# Designing an antibody Fv against ClpS

The target is the ATP-dependent Clp protease adapter protein ClpS from Treponema denticola.

Target sequence: MELKKQAQKGTIISEKFIEPENYRVILLNDDFTPMDFVVAVLISIFNKSQEEAETLMFKVHKTGQASVGIYVYDIATTKCFQVLTAAKNNNFPLQCKVEKV

Starting Fv, with heavy (H:) and light (L:) chains each numbered sequentially: VH: EVQLLESGGGLVQPGGSLRLSCAASGFTFSTYTMSWVRQAPGKGLEWVSSIIPYVGATYYADSVKGRFTISRDNSKNTLYLQMNSLRAEDTAVYYCARPGSRGFSSAYALGVWGQGTTVTVSS VL: QAVLTQPASLSASPGASASLTCTLRSGINVGGKSIYWYQQKPGSPPQYLLRYYSDSYKQQGSGVPSRFSGSKDASANAGILLISGLQSEDEADYYCMIDHNNLGVFGGGTKLTVL

Structure prediction before any mutation:
Amino acid sequence: MELKKQAQKGTIISEKFIEPENYRVILLNDDFTPMDFVVAVLISIFNKSQEEAETLMFKVHKTGQASVGIYVYDIATTKCFQVLTAAKNNNFPLQCKVEKV
Amino acid sequence: EVQLLESGGGLVQPGGSLRLSCAASGFTFSTYTMSWVRQAPGKGLEWVSSIIPYVGATYYADSVKGRFTISRDNSKNTLYLQMNSLRAEDTAVYYCARPGSRGFSSAYALGVWGQGTTVTVSS
Amino acid sequence: QAVLTQPASLSASPGASASLTCTLRSGINVGGKSIYWYQQKPGSPPQYLLRYYSDSYKQQGSGVPSRFSGSKDASANAGILLISGLQSEDEADYYCMIDHNNLGVFGGGTKLTVL
């Protein structure tokens, strides 16, 4: 069932149609990407605070991966692409995936 | 030896423009967040702008947003601040600053400072 | 309302301790913020002193004596810089700073006089 279509049927007066946030972006650990690069990515692409970014970076390192945000599909895939592009431009193998919540 | 050297300050009329430079040496410039901090005569410190390494996201104080542009050239180890539409209240010493380390150090643990360059905005 | 509020001045005797406060405005909880402290003497750039988030997440600046320490007063919503064993060279301006939504914010500064 598409909730937004049901809402629009009767009463959608929102001038804006907002998709649900149902995808998480996940960063994957590797042995070569520097920890300061991961922090920079989390601040710049995911708008995390310094403290949040360091916490998430340690979680990626310790547990092998971490969810770094939940977004609608188009935004989640864009952010993941930005991560992969930044990693490629800096010759790091950092990987990123998008999973439905 | 880690060094930051600001230049490009001077006297300019209101509405004018200046570009400040900060020459960096003694460290791997491209891996550090870089910041501009200013201090008006007899006043306190005001953070102006920062640029995040790698991705290059930029952040600005509300007082300068839309008028100032921070940028960096990693091939020249140089940080810039383009200042447009200058106002009297932009009169200050402008410092270039860097975190003490690149590791997990916060962008605002600014352990390395230049000596500053003076900007005077006056008719 | 200013994001960070510091008293304009503070005086203390040599050998005593000074407790410098940095109060965050309503709506910003000190518990979720690292508090950065800077010292500035006339005619010189600021010098980074330390960062305090918690006892397990703090950092002393390079070359900064251990008599400088950070803490928080949650009931006052404030960061604290403690300077023990005050020396005449500690007479300076002291600034606190936070990262608020990826924007750096300084307090107005406290002039510490050592009498």
């Amino acid at each position: 069932m598409e909730l937004k279509k049901q809402a629009q049927k009767g009463t959608i007066i929102s001038e804006k149609f907002i998709e649900p946030e149902n995808y998480r972006v996940i960063l994957l650990n590797d042995d070569f990407t520097p920890m300061d690069f991961v922090v920079a990515v989390l601040i710049s692409i995911f708008n995390k605070s310094q403290e949040e970014a360091e916490t998430l970076m340690f979680k990626v390192h310790k547990t092998g991966q971490a969810s770094v945000g939940i977004y609608v599909y188009d935004i989640a895939t864009t952010k993941c692409f930005q991560v992969l592009t930044a990693a490629k431009n800096n010759n790091f193998p950092l990987q990123c995936k998008v999973e439905k919540v | 030896e880690v060094q930051l050297l600001e230049s490009g300050g001077g006297l300019v009329q209101p509405g004018g423009s200046l570009r400040l430079s900060c020459a960096a040496s003694g460290f791997t410039f491209s891996t550090y967040t870089m910041s501009w901090v200013r201090q008006a005569p007899g006043k306190g410190l005001e953070w102006v702008s920062s640029i995040i390494p790698y991705v290059g996201a930029t952040y600005y104080a509300d007082s300068v947003k839309g008028r100032f542009t921070i940028s960096r050239d990693n091939s020249k180890n140089t940080l810039y601040l383009q200042m447009n539409s200058l106002r009297a209240e932009d009169t200050a010493v402008y410092y270039c600053a860097r975190p003490g380390s690149r590791g997990f150090s916060s962008a605002y643990a600014l352990g390395v400072w230049g000596q500053g360059t003076t900007v005077t905005v006056s008719s | 309302q200013a994001v960070l509020t510091q008293p304009a001045s503070l005086s203390a005797s040599p050998g005593a301790s000074a407790s410098l406060t940095c109060t965050l405005r309503s709506g910003i909880n000190v518990g979720g913020k690292s508090i950065y402290w800077y010292q500035q003497k006339p005619g010189s750039p600021p010098q980074y002193l330390l960062r305090y988030y918690s006892d397990s997440y703090k950092q002393q600046g390079s070359g900064v004596p251990s008599r400088f320490s950070g803490s928080k007063d949650a009931s006052a919503n404030a960061g604290i810089l403690l300077i023990s064993g005050l020396q005449s060279e500690d007479e300076a301006d002291y600034y606190c700073m936070i990262d608020h939504n990826n924007l750096g914010v300084f307090g107005g500064g406290t002039k510490l006089t050592v009498l």

Every structure and binding outcome here comes from prediction, and none from measurement.

## Round 1

Problem: Is any binding penalty predicted for H:Ser106→Arg in CDR-H3?

Solution: Yes, a penalty. Serine rests against target Gln50, whereas arginine forms a salt bridge with target Glu54. Meanwhile H:Ile52 and H:Tyr59 lose contacts with target Ile43, which may outweigh the new charge pair. The starting design remains the current lead.

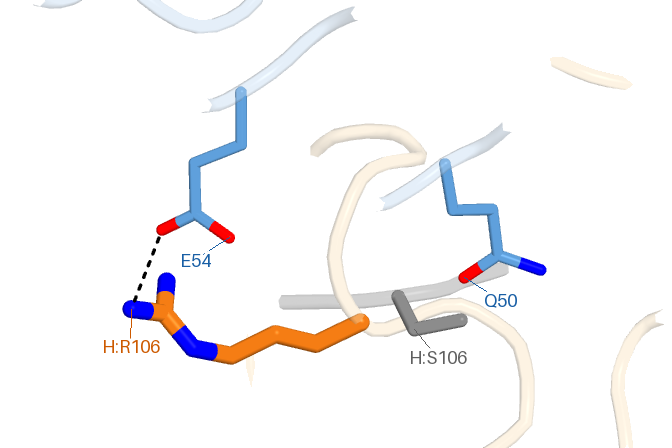
H:Ser106→Arg beside target Gln50 and Glu54, with the old side chain gray, the new one orange and target residues blue. In every panel, a dashed line is a polar contact in that particular model; the text goes by what most predictions agree on, which may be fewer bonds.

## Round 2

Problem: A quick check on H:Tyr54→Phe in CDR-H2: predicted gain, loss, or wash?

Solution: Probably a loss, so tyrosine stays. It hydrogen-bonds to target Asp36 and lies against Asp36, Phe37 and Ala40. With phenylalanine, the Fv sits differently and this position makes no lasting contact, suggesting that the hydroxyl helps orient the loop.

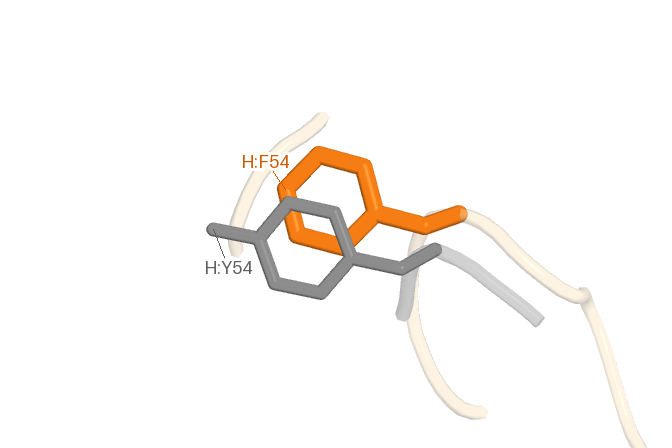
H:Tyr54→Phe, with the old binder overlaid on the new pose and no target residue near enough to draw.

## Round 3

Problem: Does H:Thr31→Asn in CDR-H1 undermine the current lead's modelled binding?

Solution: Yes, it probably does, and it is dropped. Threonine only grazes target Asp36, and asparagine finds no stable partner. The light chain gains hydrogen bonds while H:Val55 leaves target Ile45, a mixed picture with no clear explanation.

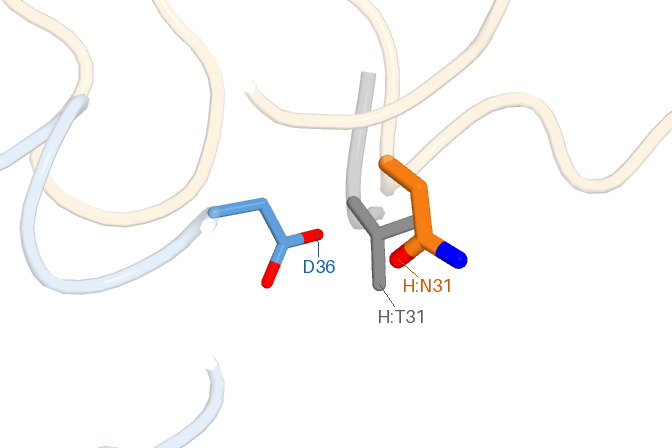
H:Thr31→Asn near target Asp36.

## Round 4

Problem: Would L:Asn102→Tyr in CDR-L3 be expected to mature affinity?

Solution: No, predicted affinity stays about flat. Asparagine hydrogen-bonds to target Asn47 and the Lys48 backbone. In an altered pose, tyrosine instead meets target Pro34, Phe37 and Phe92. Trading polar bonds for a hydrophobic patch apparently brings no net benefit, and asparagine stays.

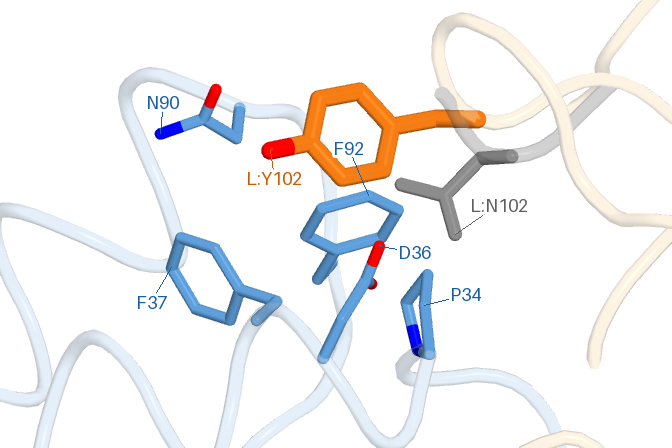
L:Asn102→Tyr near target Pro34, Phe37 and Phe92, with the old binder overlaid on the new pose.

## Round 5

Problem: Any computed binding penalty from L:Tyr53→Ser in CDR-L2?

Solution: None; it is a slight bonus. Tyrosine leans on target Glu51, while serine has no persistent contact. Removing a bulky ring may leave that carboxylate more room or better access to water. This variant becomes the current lead.

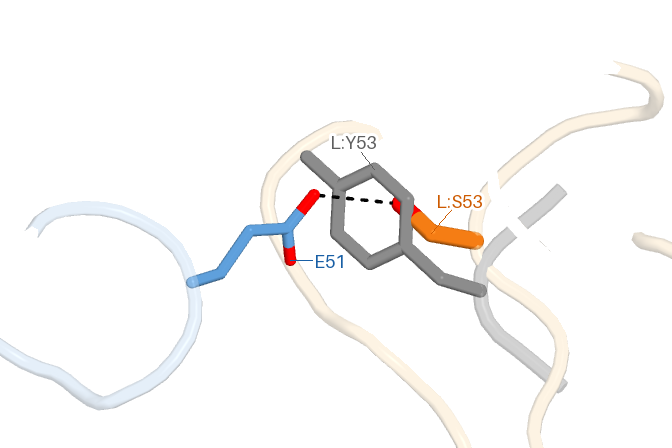
L:Tyr53→Ser beside target Glu51.

## Round 6

Problem: Is L:Ser53→Gln a gain, a loss, or a wash for predicted binding?

Solution: A wash, so serine stays. Neither residue engages the target consistently. Some contacts elsewhere disappear, including a hydrogen bond from L:Ser34 to target Glu51, without evident cost. The position seems to tolerate either polar side chain.

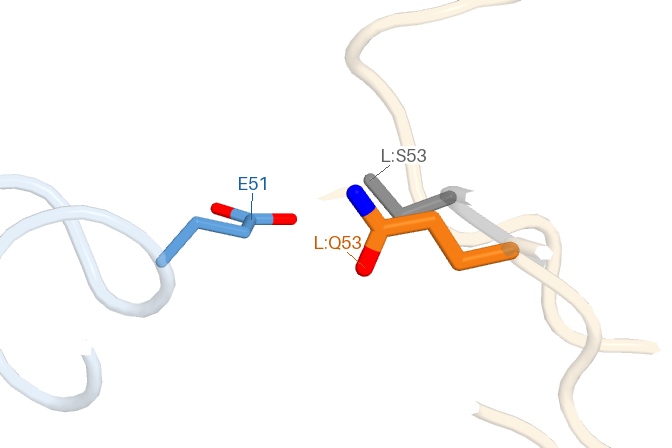
L:Ser53→Gln beside target Glu51.

## Round 7

Problem: Is H:Gly103→Ser in CDR-H3 predicted to undermine what the current lead does well?

Solution: No, it builds on it and is carried forward. Neither residue holds onto the target directly. Elsewhere, L:Tyr57 gains contact with target Phe58 and L:Asp99 with Gln50, while H:Phe104 leaves target Met35 and Val39. Serine is less flexible than glycine, so it may act through the loop's shape.

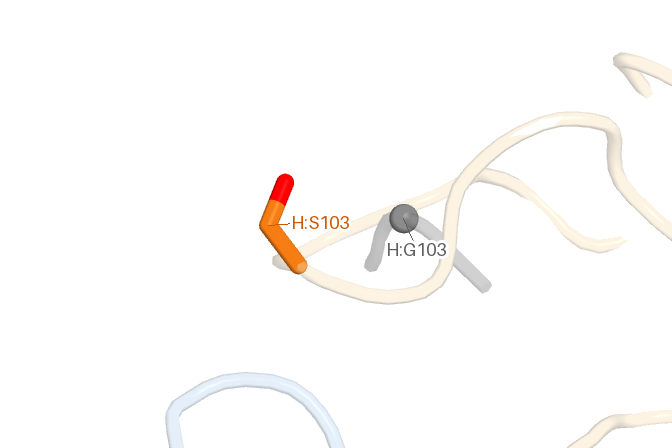
H:Gly103→Ser, with no target residue near enough to draw.

## Round 8

Problem: Would H:Tyr108→Asn in CDR-H3 count as affinity-maturing in the predictions?

Solution: No, it erodes predicted affinity and is set aside. Tyrosine lies against target Gln50, a contact the shorter asparagine loses. CDR-H2 also shifts, giving up contacts with target Ala40, Ile43 and Ile45 for Val41, Asn90 and Phe92. The ring may help seat the whole Fv.

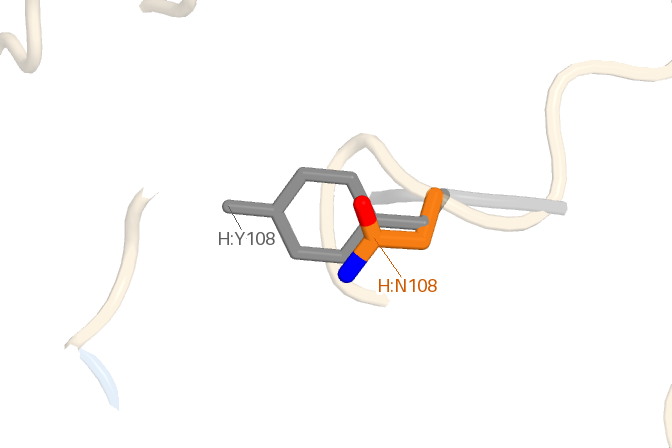
H:Tyr108→Asn, with the old binder overlaid on the new pose and no target residue within drawing range.

## Round 9

Problem: Does H:Tyr54→Phe carry a predicted binding penalty when made in the current lead?

Solution: Yes, a penalty, so tyrosine stays. Phenylalanine still touches target Asp36, Phe37 and Ala40, but loses the Asp36 hydrogen bond and the Asn90 contact. H:Arg102 also loses its salt bridge to target Asp36, although H:Ser103 gains a hydrogen bond there. The hydroxyl appears to suit this partly polar patch.

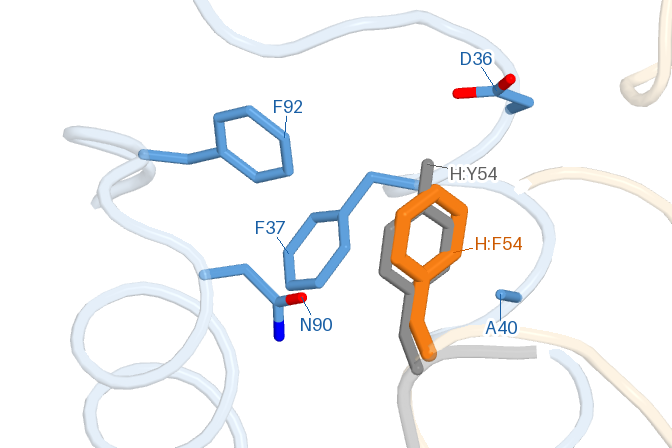
H:Tyr54→Phe among target Asp36, Phe37, Ala40, Asn90 and Phe92.

## Round 10

Problem: Gain, loss, or wash: what is predicted for L:Asp99→Ser in CDR-L3?

Solution: A loss. Aspartate touches target Gln50 and hydrogen-bonds to its backbone, despite lying near the negative Glu51. Serine removes that repulsion but only brushes both residues, and H:Tyr108 also loses Gln50. The hold on Gln50 seems worth the charge mismatch, and aspartate is retained.

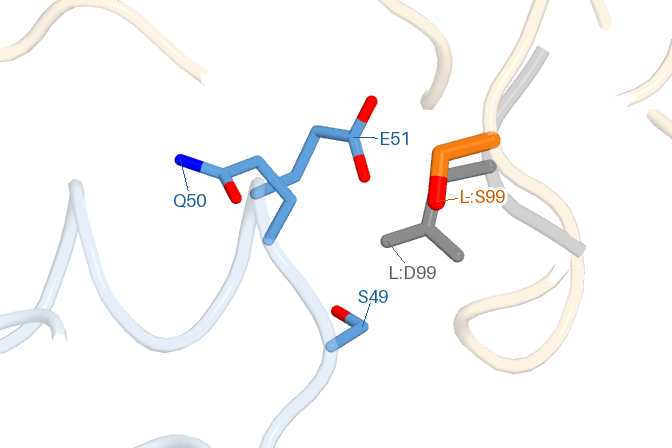
L:Asp99→Ser near target Ser49, Gln50 and Glu51.

## Round 11

Problem: Does L:Tyr36→Asn in CDR-L1 undermine the current lead's predicted binding?

Solution: Yes, it does, and it is discarded. Tyrosine only skims target Gln50 and Glu51, and asparagine makes no regular contact. Yet heavy-chain contacts rearrange, with H:Ile52 leaving target Ile43 and H:Tyr54 leaving Asn90. The ring may support neighbouring loops.

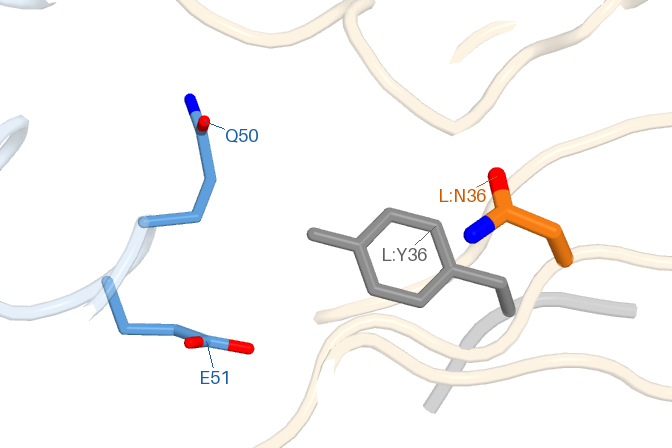
L:Tyr36→Asn near target Gln50 and Glu51.

## Round 12

Problem: Would H:Arg102→Ile in CDR-H3 be expected to mature affinity?

Solution: No, computed affinity erodes slightly, and the current lead stands. Arginine forms a salt bridge with target Asp36, whereas isoleucine has no stable contact. H:Ser103 and H:Phe104 pick up contacts with Asp36, perhaps softening the loss.

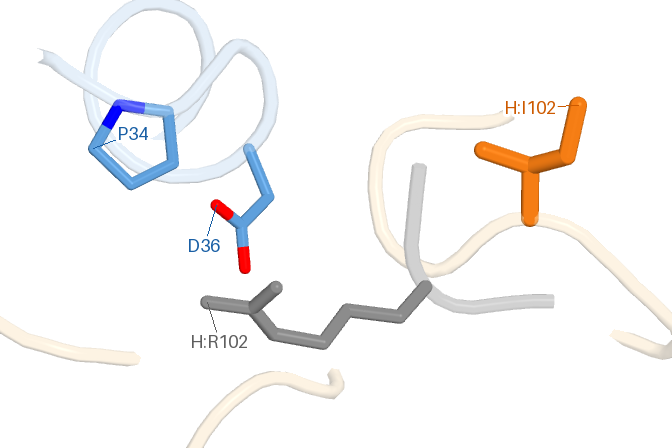
H:Arg102→Ile near target Pro34 and Asp36.

## Round 13

Problem: Any modelled binding penalty from H:Arg102→Ser?

Solution: None; it is a bonus, and this becomes the current lead. Serine also gives up the salt bridge without a contact of its own, and H:Tyr54 loses its hydrogen bond to target Asp36. However, H:Phe104 regains target Met35 and L:Ser53 now hydrogen-bonds to Glu51. The bridge is evidently dispensable, so a small polar residue may simply suit this loop better than branched, hydrophobic isoleucine.

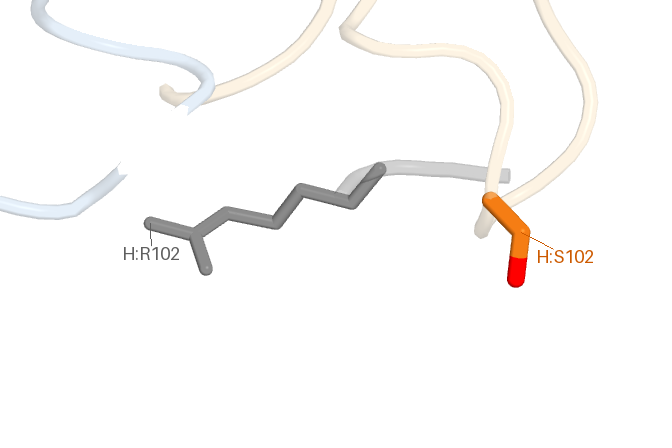
H:Arg102→Ser, with the old binder overlaid on the new pose and no target residue close enough to show.

## Round 14

Problem: A quick check on L:Ser34→Arg in CDR-L1: predicted gain, loss, or wash?

Solution: A loss, so serine stays. It hydrogen-bonds to target Glu51 through both backbone and side chain. Arginine trades these for a salt bridge with target Glu54, while H:Tyr54 leaves Ala40 and Asn90. As in round 1, reaching Glu54 with a long side chain seems to disturb the fit elsewhere.

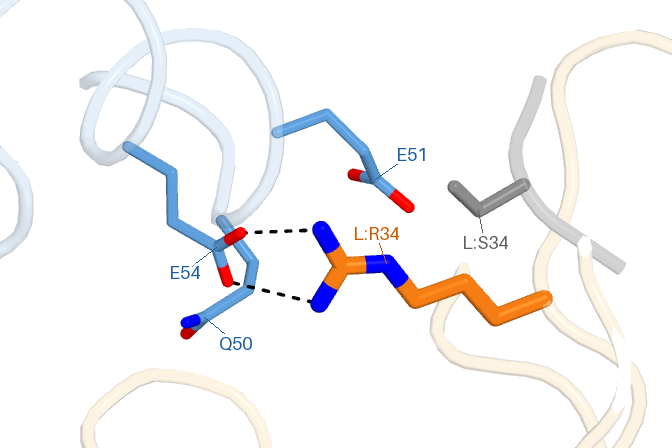
L:Ser34→Arg near target Gln50, Glu51 and Glu54.

## Round 15

Problem: Is H:Tyr59→Phe in CDR-H2 expected to undermine the current lead's binding?

Solution: Yes, slightly, so it is not kept. Both rings touch target Ile43, but only tyrosine hydrogen-bonds to the Ile43 backbone and to Asn47. The missing hydroxyl plausibly explains the small cost.

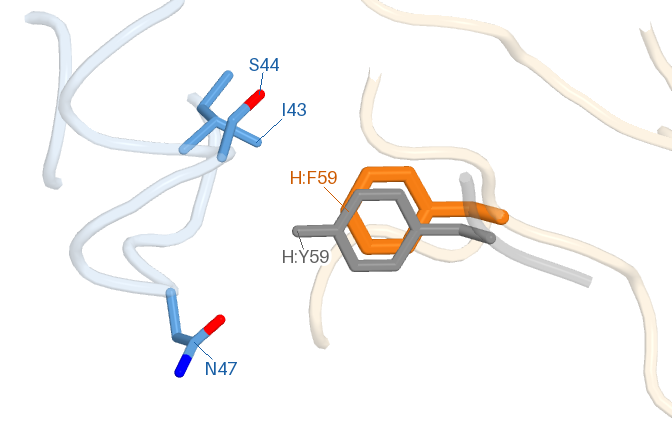
H:Tyr59→Phe beside target Ile43, Ser44 and Asn47.

## What the predictions favor

The best design combines L:Tyr53→Ser, H:Gly103→Ser and H:Arg102→Ser. It is predicted to bind far better than the start, with a confidently modelled interface.

Final sequence: VH: EVQLLESGGGLVQPGGSLRLSCAASGFTFSTYTMSWVRQAPGKGLEWVSSIIPYVGATYYADSVKGRFTISRDNSKNTLYLQMNSLRAEDTAVYYCARPGSSSFSSAYALGVWGQGTTVTVSS VL: QAVLTQPASLSASPGASASLTCTLRSGINVGGKSIYWYQQKPGSPPQYLLRYSSDSYKQQGSGVPSRFSGSKDASANAGILLISGLQSEDEADYYCMIDHNNLGVFGGGTKLTVL

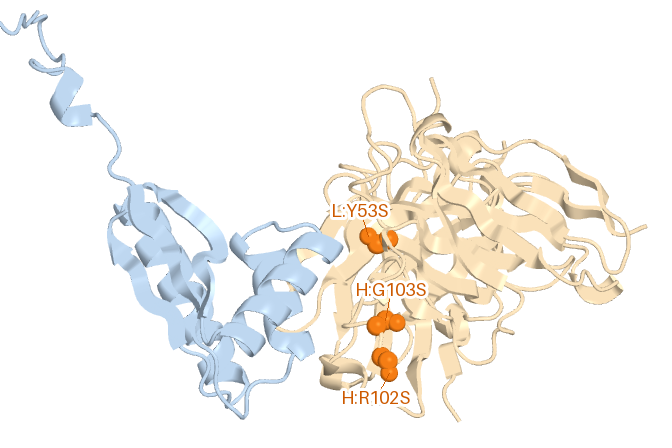
The final complex, with the target pale blue, the binder pale orange and side chains that differ from the start as orange spheres.

Against target Phe37, Ala40 and Ile43 to Ile45, the predictions favor a largely hydrophobic CDR-H2 built from H:Ile52, H:Tyr54, H:Val55, H:Ala57 and H:Tyr59, with tyrosine preferred to phenylalanine at both aromatic positions. H:Phe104, itself untested, covers target Met35, Met57 and Phe58.

The target's polar face is best served by hydrogen bonds and a close fit. H:Ser106, H:Tyr108 and L:Asp99 surround target Gln50, while L:Ser34 and L:Ser53 bond to Glu51. L:Arg51 and L:Tyr57 meet target Glu54, and L:Asn102 reaches Asn47 and Lys48.

Away from direct contact, the predictions favor small polar side chains at H:102 and H:103. They argue against replacing H:Ser106 or L:Ser34 with arginine for a salt bridge, placing isoleucine at H:102, or shrinking H:Tyr108, L:Tyr36 or L:Asp99.